# Nanobody contacts on a DUF1330 protein

The target is a DUF1330 domain-containing protein from Actinomycetota, and the sequence here may represent one domain of it. The nanobody's site is a mostly helical surface with a short piece of strand beside it.

Target sequence: MPEPQKPLHLCCLLWAHDDTADALTRYEDTVLDLLAEHGGAVVSRVIGAGHDGTPHEVQILSMADRDALDAYLADPRRVALADERDRTIARTDVFEVDIRTGGTSSL

Starting nanobody: QVQLVESGGGLVQAGGSLRLSCAASGFTEGIVLYAWFRRAPGKEREFVAAIKTANDETFYTDSVKGRFTISRDHAKNTVSLQMNSLRPEDTAVYYCATQYWDTFEIYWGQGTRVTVSA

Modelled complex:
């Protein structure tokens, strides 16, 4: 059944520093648990090798609204990990997306 | 992006007060939170206080509740930390920090040193 209302959906692209890809994944494991406490969900999470400028992680996140996102970002437990974040994540890009279900075109 | 400059640190006796200030300049659009952190010698940086830009809601670590007050002056783009009833364990370098909505990155100031003598 389709949802009667779409929440806020975000695409999050993450690049590690040199040799911190595993640490990036561990940091994200921790903070994504906090996302759930704010009514958010990880719709999809994929981890790549980061070759040729590609991100080390791509995450599709779902939040109820902008207030929920702001609450997650400002969670003192997440903010307390800020020093670890700086050591492990070199770049983050976040932008709003629409999620489409199904539709593989591969034959 | 944003530039953060802390000031107001110094030497104070236990029981005294200090007011730290953080001037924010450059690109401040999209900041959702200002925070203060501190780092005591030989320790990791720890959260002290935060204020959300949307509604000025405040958060404090337990050891400073009732003694420290975070506030902002929106017109001057400054964030302040009023520190009362200071204790020797409050001795640290204090850092101003910001969080943007669209990058998830945290941006840090240079820090200002606070020394509380017994």
């Amino acid at each position: 059944m389709p949802e009667p209302q779409k929440p806020l959906h975000l695409c999050c692209l993450l690049w590690a520093h040199d040799d911190t890809a595993d640490a990036l994944t561990r940091y994200e494991d921790t903070v994504l648990d906090l996302l759930a406490e704010h009514g958010g969900a990880v719709v999809s999470r994929v981890i790549g090798a980061g070759h040729d400028g590609t991100p080390h992680e791509v995450q599709i996140l779902s939040m109820a609204d902008r207030d929920a996102l702001d609450a997650y970002l400002a969670d003192p437990r997440r903010v307390a990990l800020a020093d670890e974040r700086d050591r492990t994540i070199a770049r983050t890009d976040v932008f709003e997306v629409d999620i489409r279900t199904g539709g593989t075109s591969s034959l | 992006q944003v530039q953060l400059v802390e000031s107001g640190g110094g030497l104070v006796q236990a029981g005294g007060s200090l007011r730290l200030s953080c001037a924010a300049s450059g690109f401040t659009e999209g900041i959702v939170l200002y925070a203060w952190f501190r780092r005591a010698p030989g320790k990791e940086r720890e959260f002290v206080a935060a204020i959300k830009t949307a509604n000025d809601e405040t958060f404090y670590t337990d050891s400073v509740k009732g003694r420290f007050t975070i506030s902002r002056d929106h017109a001057k783009n400054t964030v302040s930390l009023q520190m009362n009833s200071l204790r020797p364990e409050d001795t640290a370098v204090y850092y101003c920090a910001t969080q943007y909505w669209d990058t998830f990155e945290i941006y840090w100031g240079q820090g200002t040193r606070v020394t509380v003598s017994a």

Everything said here about structures and binding comes from computational prediction rather than measurement. Residues are numbered sequentially along each chain, not by an antibody scheme.

In the starting model, the nanobody's framework residues Phe37, Phe47 and Trp108 cover the target's Val79, Ala80 and Ala82, while its Arg45 forms a salt bridge with target Asp83. CDR1 and CDR2 meet the target around Ala74 and Pro76, and CDR3 reaches a patch where the target's hydrophobic Leu69, Leu73 and Val94 lie near Arg78 and Arg85. Each design is compared with the template, meaning the best design so far, which is initially the starting nanobody.

## CDR3 between the helices and the strand

The first design, E105Y, leaves predicted binding about the same. The binder's Glu105 only grazes target Arg85 and Thr92, and tyrosine only grazes Arg85, so the position probably contributes little with either side chain. Elsewhere, binder Phe104 gains a contact with target Cys12, while the framework loses a contact with target Ala80 and a hydrogen bond to Asp86. The mutation is not kept.

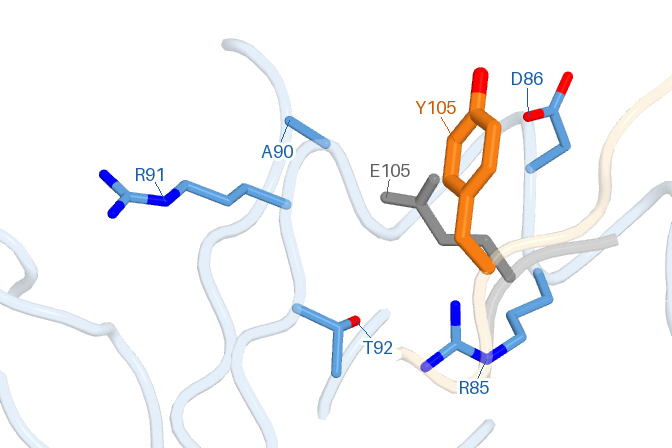
E105Y near target Arg85 and Thr92, with the old side chain in gray, the new one in orange and target residues in blue. Each close-up shows one of several predicted models, with close polar atoms joined by dashes; the discussion ignores those that don't recur across predictions.

F104K is predicted to weaken binding. The binder's Phe104 rests against target Leu69, Leu73 and Val94, and its backbone hydrogen-bonds to Arg78. The lysine design cannot be placed reliably on the target, so its contacts are unknown. One plausible problem is the arrival of a positive charge near the target's Arg78 and Arg85.

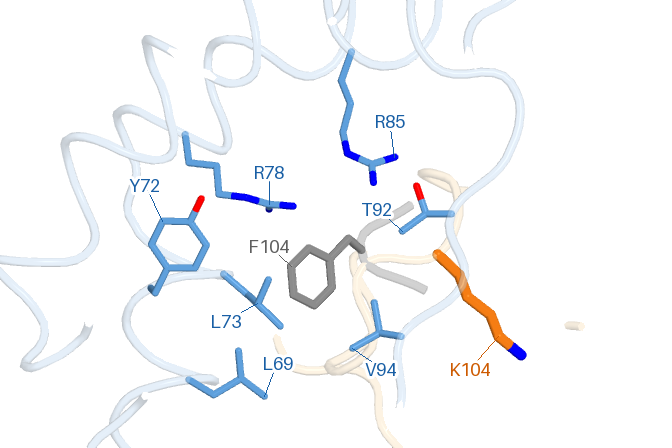
F104K among target Leu69, Leu73, Arg78, Arg85 and Val94.

With F104Q, the nanobody is predicted to bind much more tightly. Glutamine gives up the ring's leucine contacts, but its side chain hydrogen-bonds to target Arg78 and Arg85 and lies against Thr92 and Val94, while its backbone also bonds to Arg85. Its neighbors gain too: binder Trp101 now reaches target Leu69 and Val94, and binder Ile106 meets target Arg85. A neutral amide can accept hydrogen bonds from arginines, which likely suits this spot better than a purely hydrophobic ring. This design becomes the template.

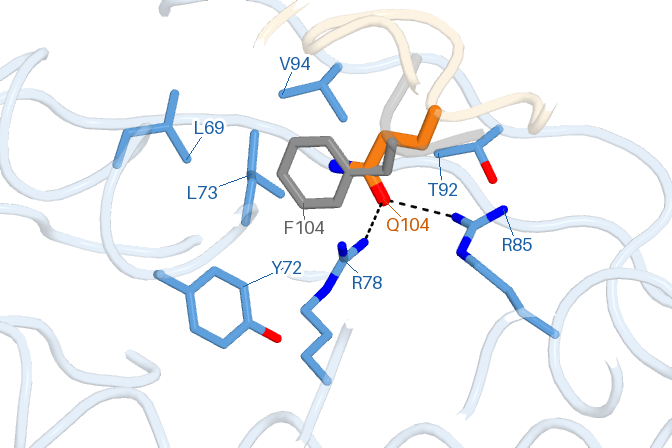
F104Q with target Leu73, Arg78, Arg85, Thr92 and Val94.

The W101R design is predicted to bind more weakly. The binder's tryptophan spans target Arg66, Leu69 and Val94, whereas arginine moves to Asp70 and Leu73 and forms a salt bridge with Asp70. Binder Ile106 also loses touch with target Asp86. The new charge pair apparently does not repay the loss of the broad indole surface.

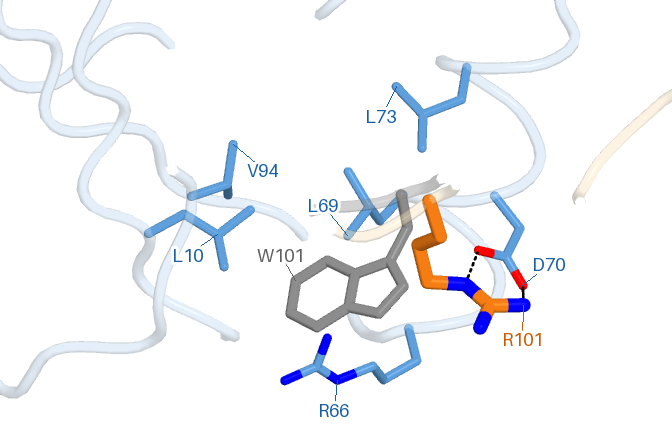
W101R beside target Arg66, Leu69, Asp70, Leu73 and Val94.

One position along, D102S is predicted to weaken binding sharply. The binder's Asp102 makes a backbone-to-backbone hydrogen bond with Val94 on the target's strand, and serine keeps it. The only contact lost is between binder Ile106 and target Asp86, which hardly explains so large an effect.

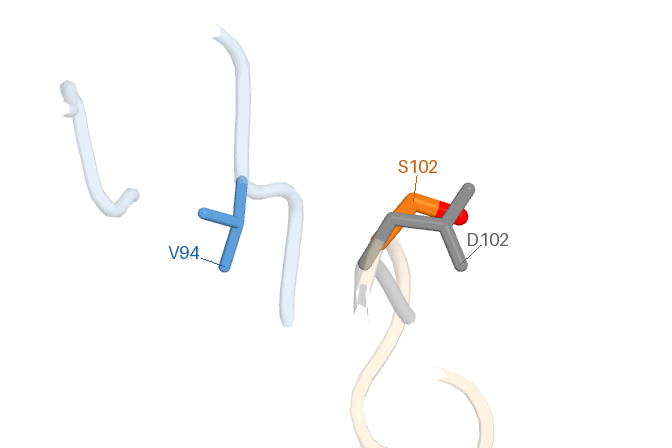
D102S next to target Val94.

D102G is also predicted to bind much more weakly. The modelling gives no dependable arrangement of this complex, so the fate of the backbone bond to target Val94 is unknown. Glycine allows a backbone far more freedom, and it may leave the loop less able to hold its shape against the strand.

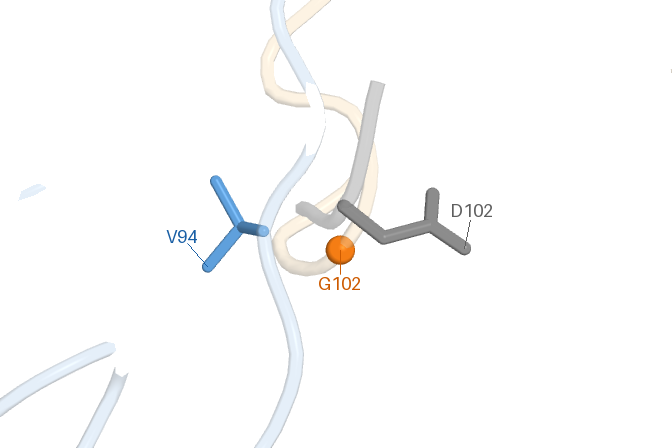
D102G next to target Val94.

## CDR1 at the edge of the interface

I31L is predicted to strengthen binding greatly. Neither isoleucine nor leucine at this CDR1 position keeps a consistent contact with the target, so the contacts do not explain the result. Moving the side chain's branch point away from the backbone could change how the loop settles, but that is conjecture. The template now carries I31L+F104Q.

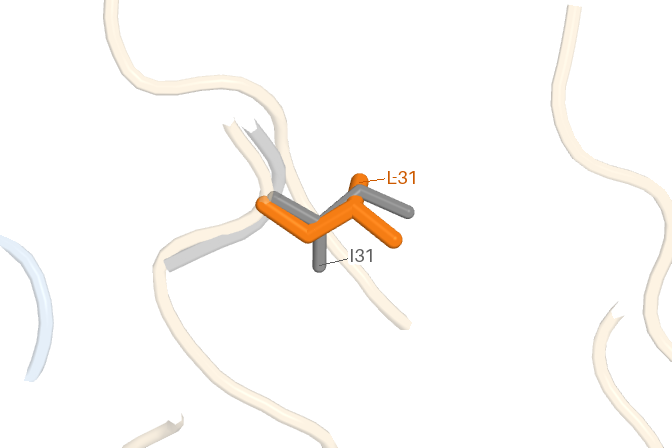
I31L, with no target residue close enough to be drawn.

## The CDR3 tip, positions 101 to 104

On this template, W101R is predicted to bind much more weakly. Arginine again pairs with target Asp70 and touches Leu73, this time retaining Leu69, but it lacks tryptophan's contacts with Arg66 and Val94. Binder Gln104 picks up target Leu73, and binder Phe47 leaves target Pro76. In both backgrounds, the salt bridge seems a poor exchange for a ring that reaches from helix to strand.

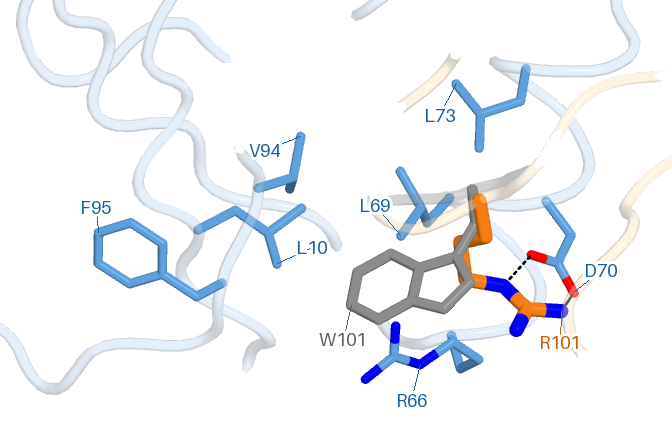
W101R with target Arg66, Leu69, Asp70, Leu73, Val94 and Phe95.

Restoring the starting residue through Q104F is predicted to weaken binding. The ring contacts target Cys12, Leu69, Leu73, Thr92 and Val94, but glutamine's hydrogen bonds to Arg78 and Arg85 disappear. Target Val94 also loses its contact with binder Trp101 and its backbone bond with binder Asp102. This agrees with the earlier comparison and suggests that extensive hydrophobic contact here cannot replace the polar network.

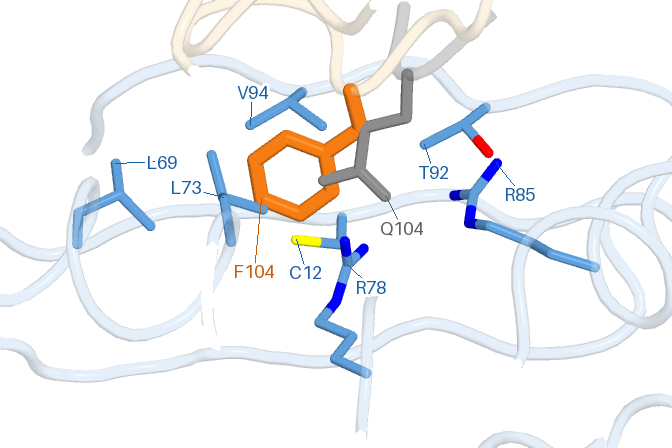
Q104F among target Cys12, Leu69, Leu73, Arg78, Arg85, Thr92 and Val94.

The T103L design is predicted to bind far more weakly. The binder's Thr103 only brushes target Thr92, while leucine lies against Leu73 and Val94 and makes backbone hydrogen bonds to Arg85 and Thr92. Its neighbors pay for this: binder Asp102 loses its bond to target Val94, and binder Gln104 loses its side-chain bond to target Arg78 and its backbone bond to Arg85. Leucine appears to win its own contacts by rearranging the loop around it.

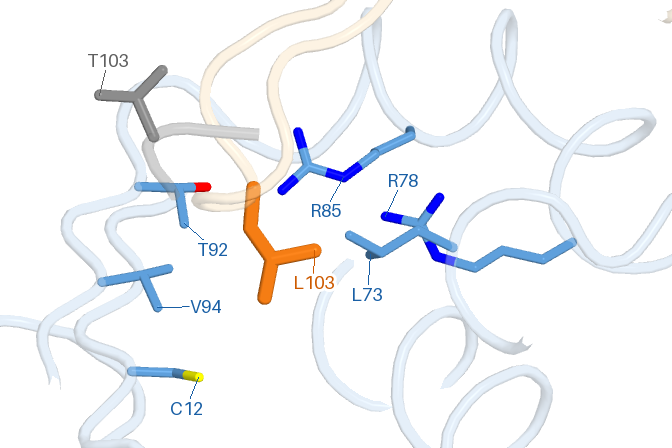
T103L, with the old binder laid onto the new pose, near target Leu73, Arg78, Arg85, Thr92 and Val94.

W101L is predicted to weaken binding substantially. Leucine holds on to target Arg66 and Leu69 and adds Leu73, but does not reach Val94. The binder's Phe47, Gln104 and Ile106 also lose some packing. Since both leucine and arginine miss target Val94, tryptophan's size and flat shape probably matter beyond simple hydrophobicity.

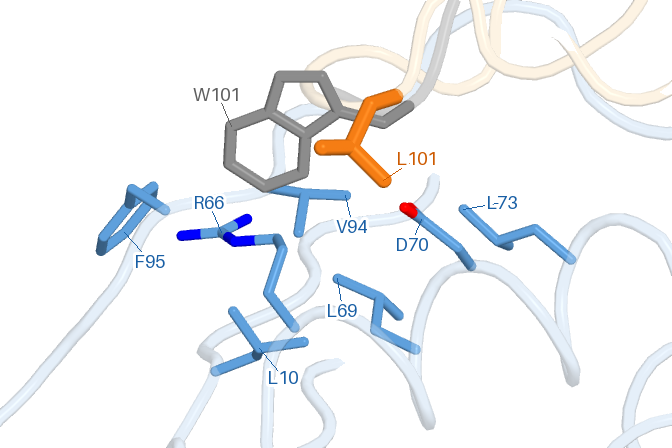
W101L beside target Arg66, Leu69, Leu73 and Val94.

With Q104T, the nanobody is predicted to bind much more weakly. Threonine retains the side-chain and backbone hydrogen bonds to target Arg85, but loses the bond to Arg78 and the packing against Arg85, Thr92 and Val94. Among other losses, binder Trp101 slips off target Val94. Polarity alone seems insufficient, and glutamine's length is likely what lets it engage both arginines.

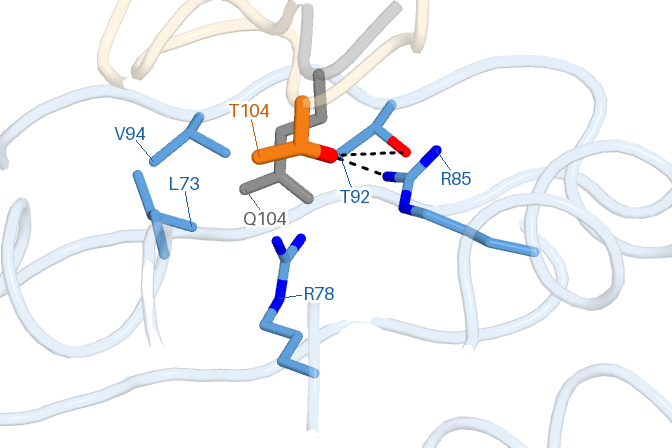
Q104T with target Arg78, Arg85, Thr92 and Val94.

D102M is predicted to weaken binding by a wide margin. Methionine preserves the backbone bond to target Val94, and only the contact between binder Phe47 and target Pro76 goes. As with serine, the contacts leave the result unexplained. The side chain may matter mainly for the loop's own conformation.

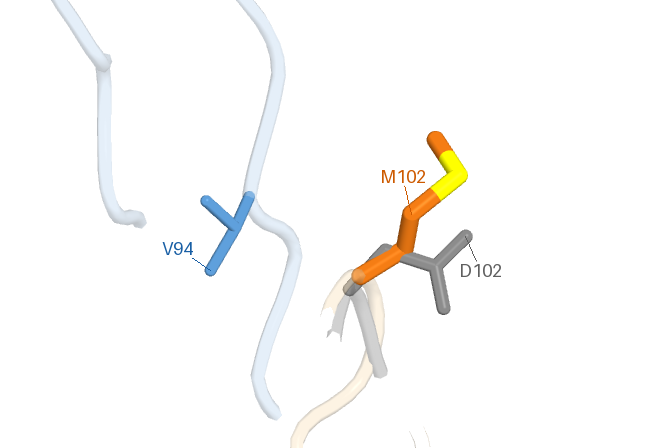
D102M next to target Val94.

## The CDR loops across the helical face and strand

In CDR1, L33W is predicted to strengthen binding. The template's Leu33 touches target Ala74 and Val79, and tryptophan has the same partners. A broad aromatic ring may cover these small hydrophobic side chains more fully. Binder Phe47 loses target Pro76 here too, so that loss alone is unlikely to account for the earlier setbacks. L33W joins I31L+F104Q in the template.

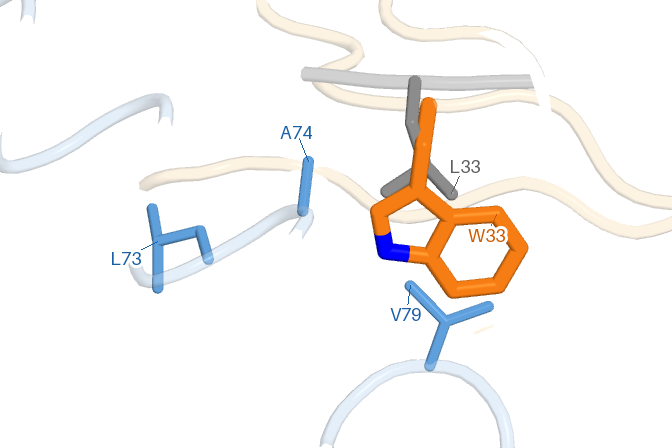
L33W against target Leu73, Ala74 and Val79.

Back in CDR3, D102N makes no appreciable difference to predicted binding. Asparagine keeps the backbone bond to target Val94 and closely resembles aspartate in shape, without the charge. Set against serine, glycine and methionine, this suggests that the position needs that short, branched, polar shape more than a negative charge. The template retains Asp102.

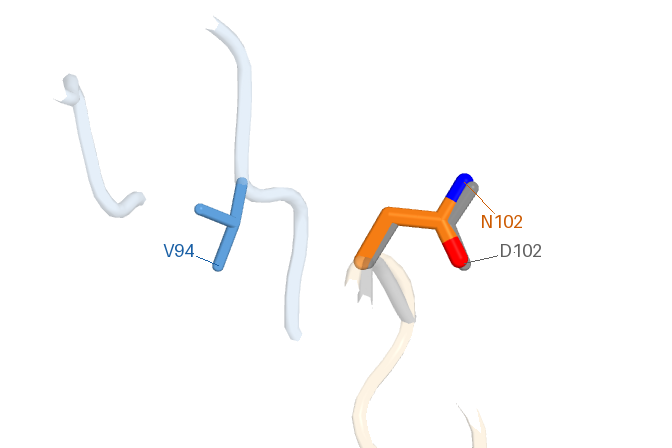
D102N next to target Val94.

The I106R design is predicted to bind much more weakly. The binder's Ile106 lies across target Ala82, Arg85 and Asp86. Arginine forms a salt bridge with Asp86 and a hydrogen bond to the Ala82 backbone, but brings its positive charge close to Arg85. Binder Gln104 loses its backbone bond to that arginine and its contact with target Val94, and binder Gln99 loses its bond to target Arg78. Repulsion and a disturbed CDR3 network probably outweigh the new bonds.

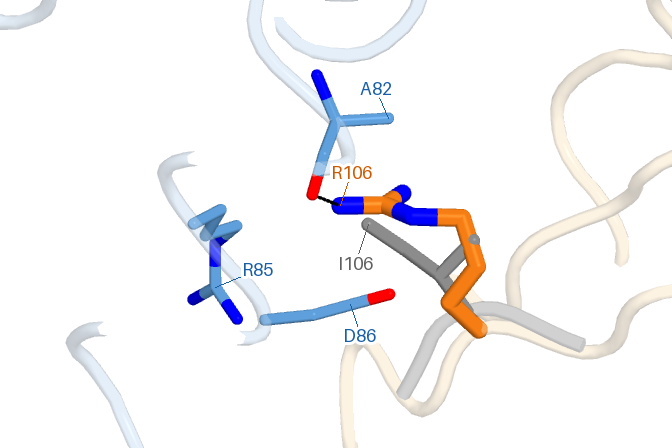
I106R beside target Ala82, Arg85 and Asp86.

A50I, in CDR2, is predicted to bind about as tightly as the template. Alanine scarcely reaches target Val79, while isoleucine contacts both Ala74 and Val79, and binder Trp33 gains a hydrogen bond to the backbone of target Leu73. Meanwhile, packing is lost between binder Phe37 and target Ala80, and between binder Gln104 and target Arg85. These changes may cancel, and the template keeps Ala50.

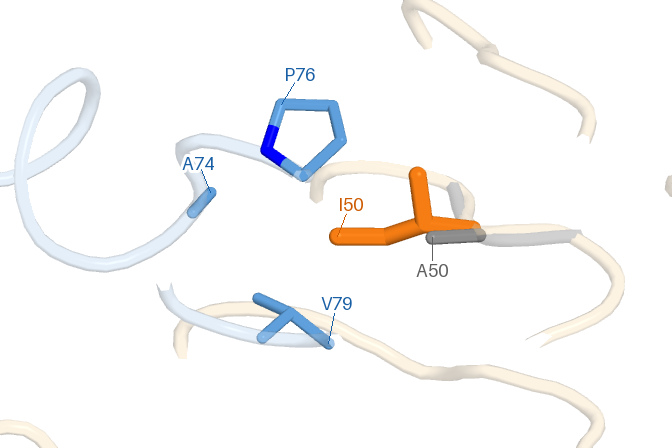
A50I near target Ala74, Pro76 and Val79.

Predicted binding is essentially unchanged by W33Y. Tyrosine covers target Ala74 and Val79 just as tryptophan does, with no contacts altered elsewhere. This fits a preference for an aromatic face that either ring can supply. Trp33 stays in the template.

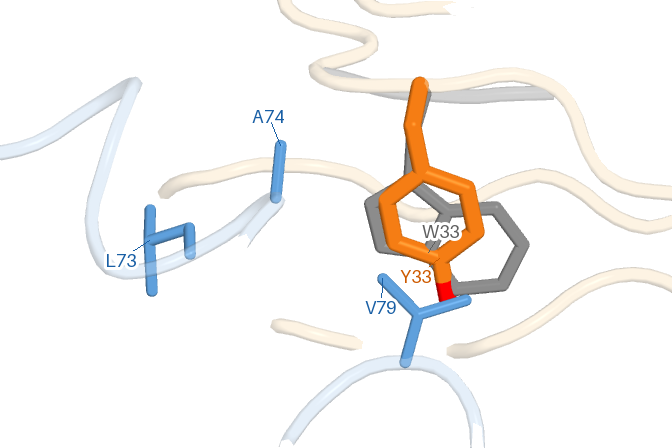
W33Y against target Leu73, Ala74 and Val79.

The neighboring mutation V32I likewise has little effect on predicted binding. Both valine and isoleucine rest on target Leu73, so the extra carbon finds no new partner. Binder Gln99 loses its hydrogen bond to target Arg78, and binder Gln104 loses its side-chain bond to target Arg85 and its contact with Val94. That these losses carry no clear cost is a reason for caution in interpreting any single contact. The template keeps Val32.

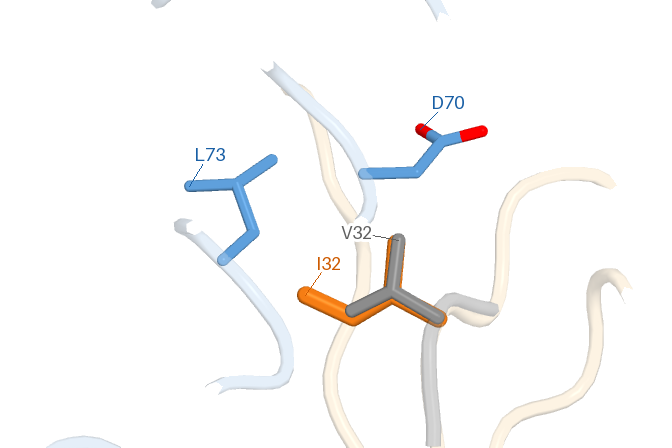
V32I near target Asp70 and Leu73.

## The whole interface

The best design of the series is I31L+L33W+F104Q. It is predicted to bind much more tightly than the starting nanobody, and its interface is modelled with confidence.

Final sequence: QVQLVESGGGLVQAGGSLRLSCAASGFTEGLVWYAWFRRAPGKEREFVAAIKTANDETFYTDSVKGRFTISRDHAKNTVSLQMNSLRPEDTAVYYCATQYWDTQEIYWGQGTRVTVSA

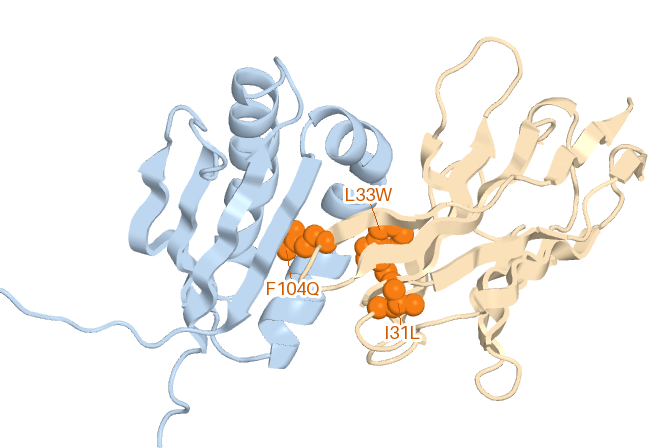
The whole final complex, with the target in pale blue, the binder in pale orange and the side chains of I31L+L33W+F104Q as orange spheres.

Against this target, the predictions favor a CDR3 that ties the helices to the strand. At binder position 104 they favor glutamine, which is neutral and long enough to hydrogen-bond to target Arg78 and Arg85. Around it they favor tryptophan at 101 to span target Arg66, Leu69 and Val94, aspartate or asparagine at 102 where the backbones pair, threonine over leucine at 103, and isoleucine over arginine at 106.

In CDR1, they favor an aromatic residue at 33 over target Ala74 and Val79, and leucine at 31 for reasons the contacts do not reveal. Binder positions 32, 50 and 105 tolerate the substitutions tried. The framework's Phe37, Phe47 and Trp108 cover the target's small helical side chains, and its Arg45 pairs with target Asp83, although no design tests these positions.

The predictions argue against positive charge near the target's arginines, against replacing binder Trp101 with a side chain that misses the strand, and against serine, glycine or methionine at 102. They also disfavor a new salt bridge or hydrophobic contact that comes at the expense of the CDR3 hydrogen-bond network.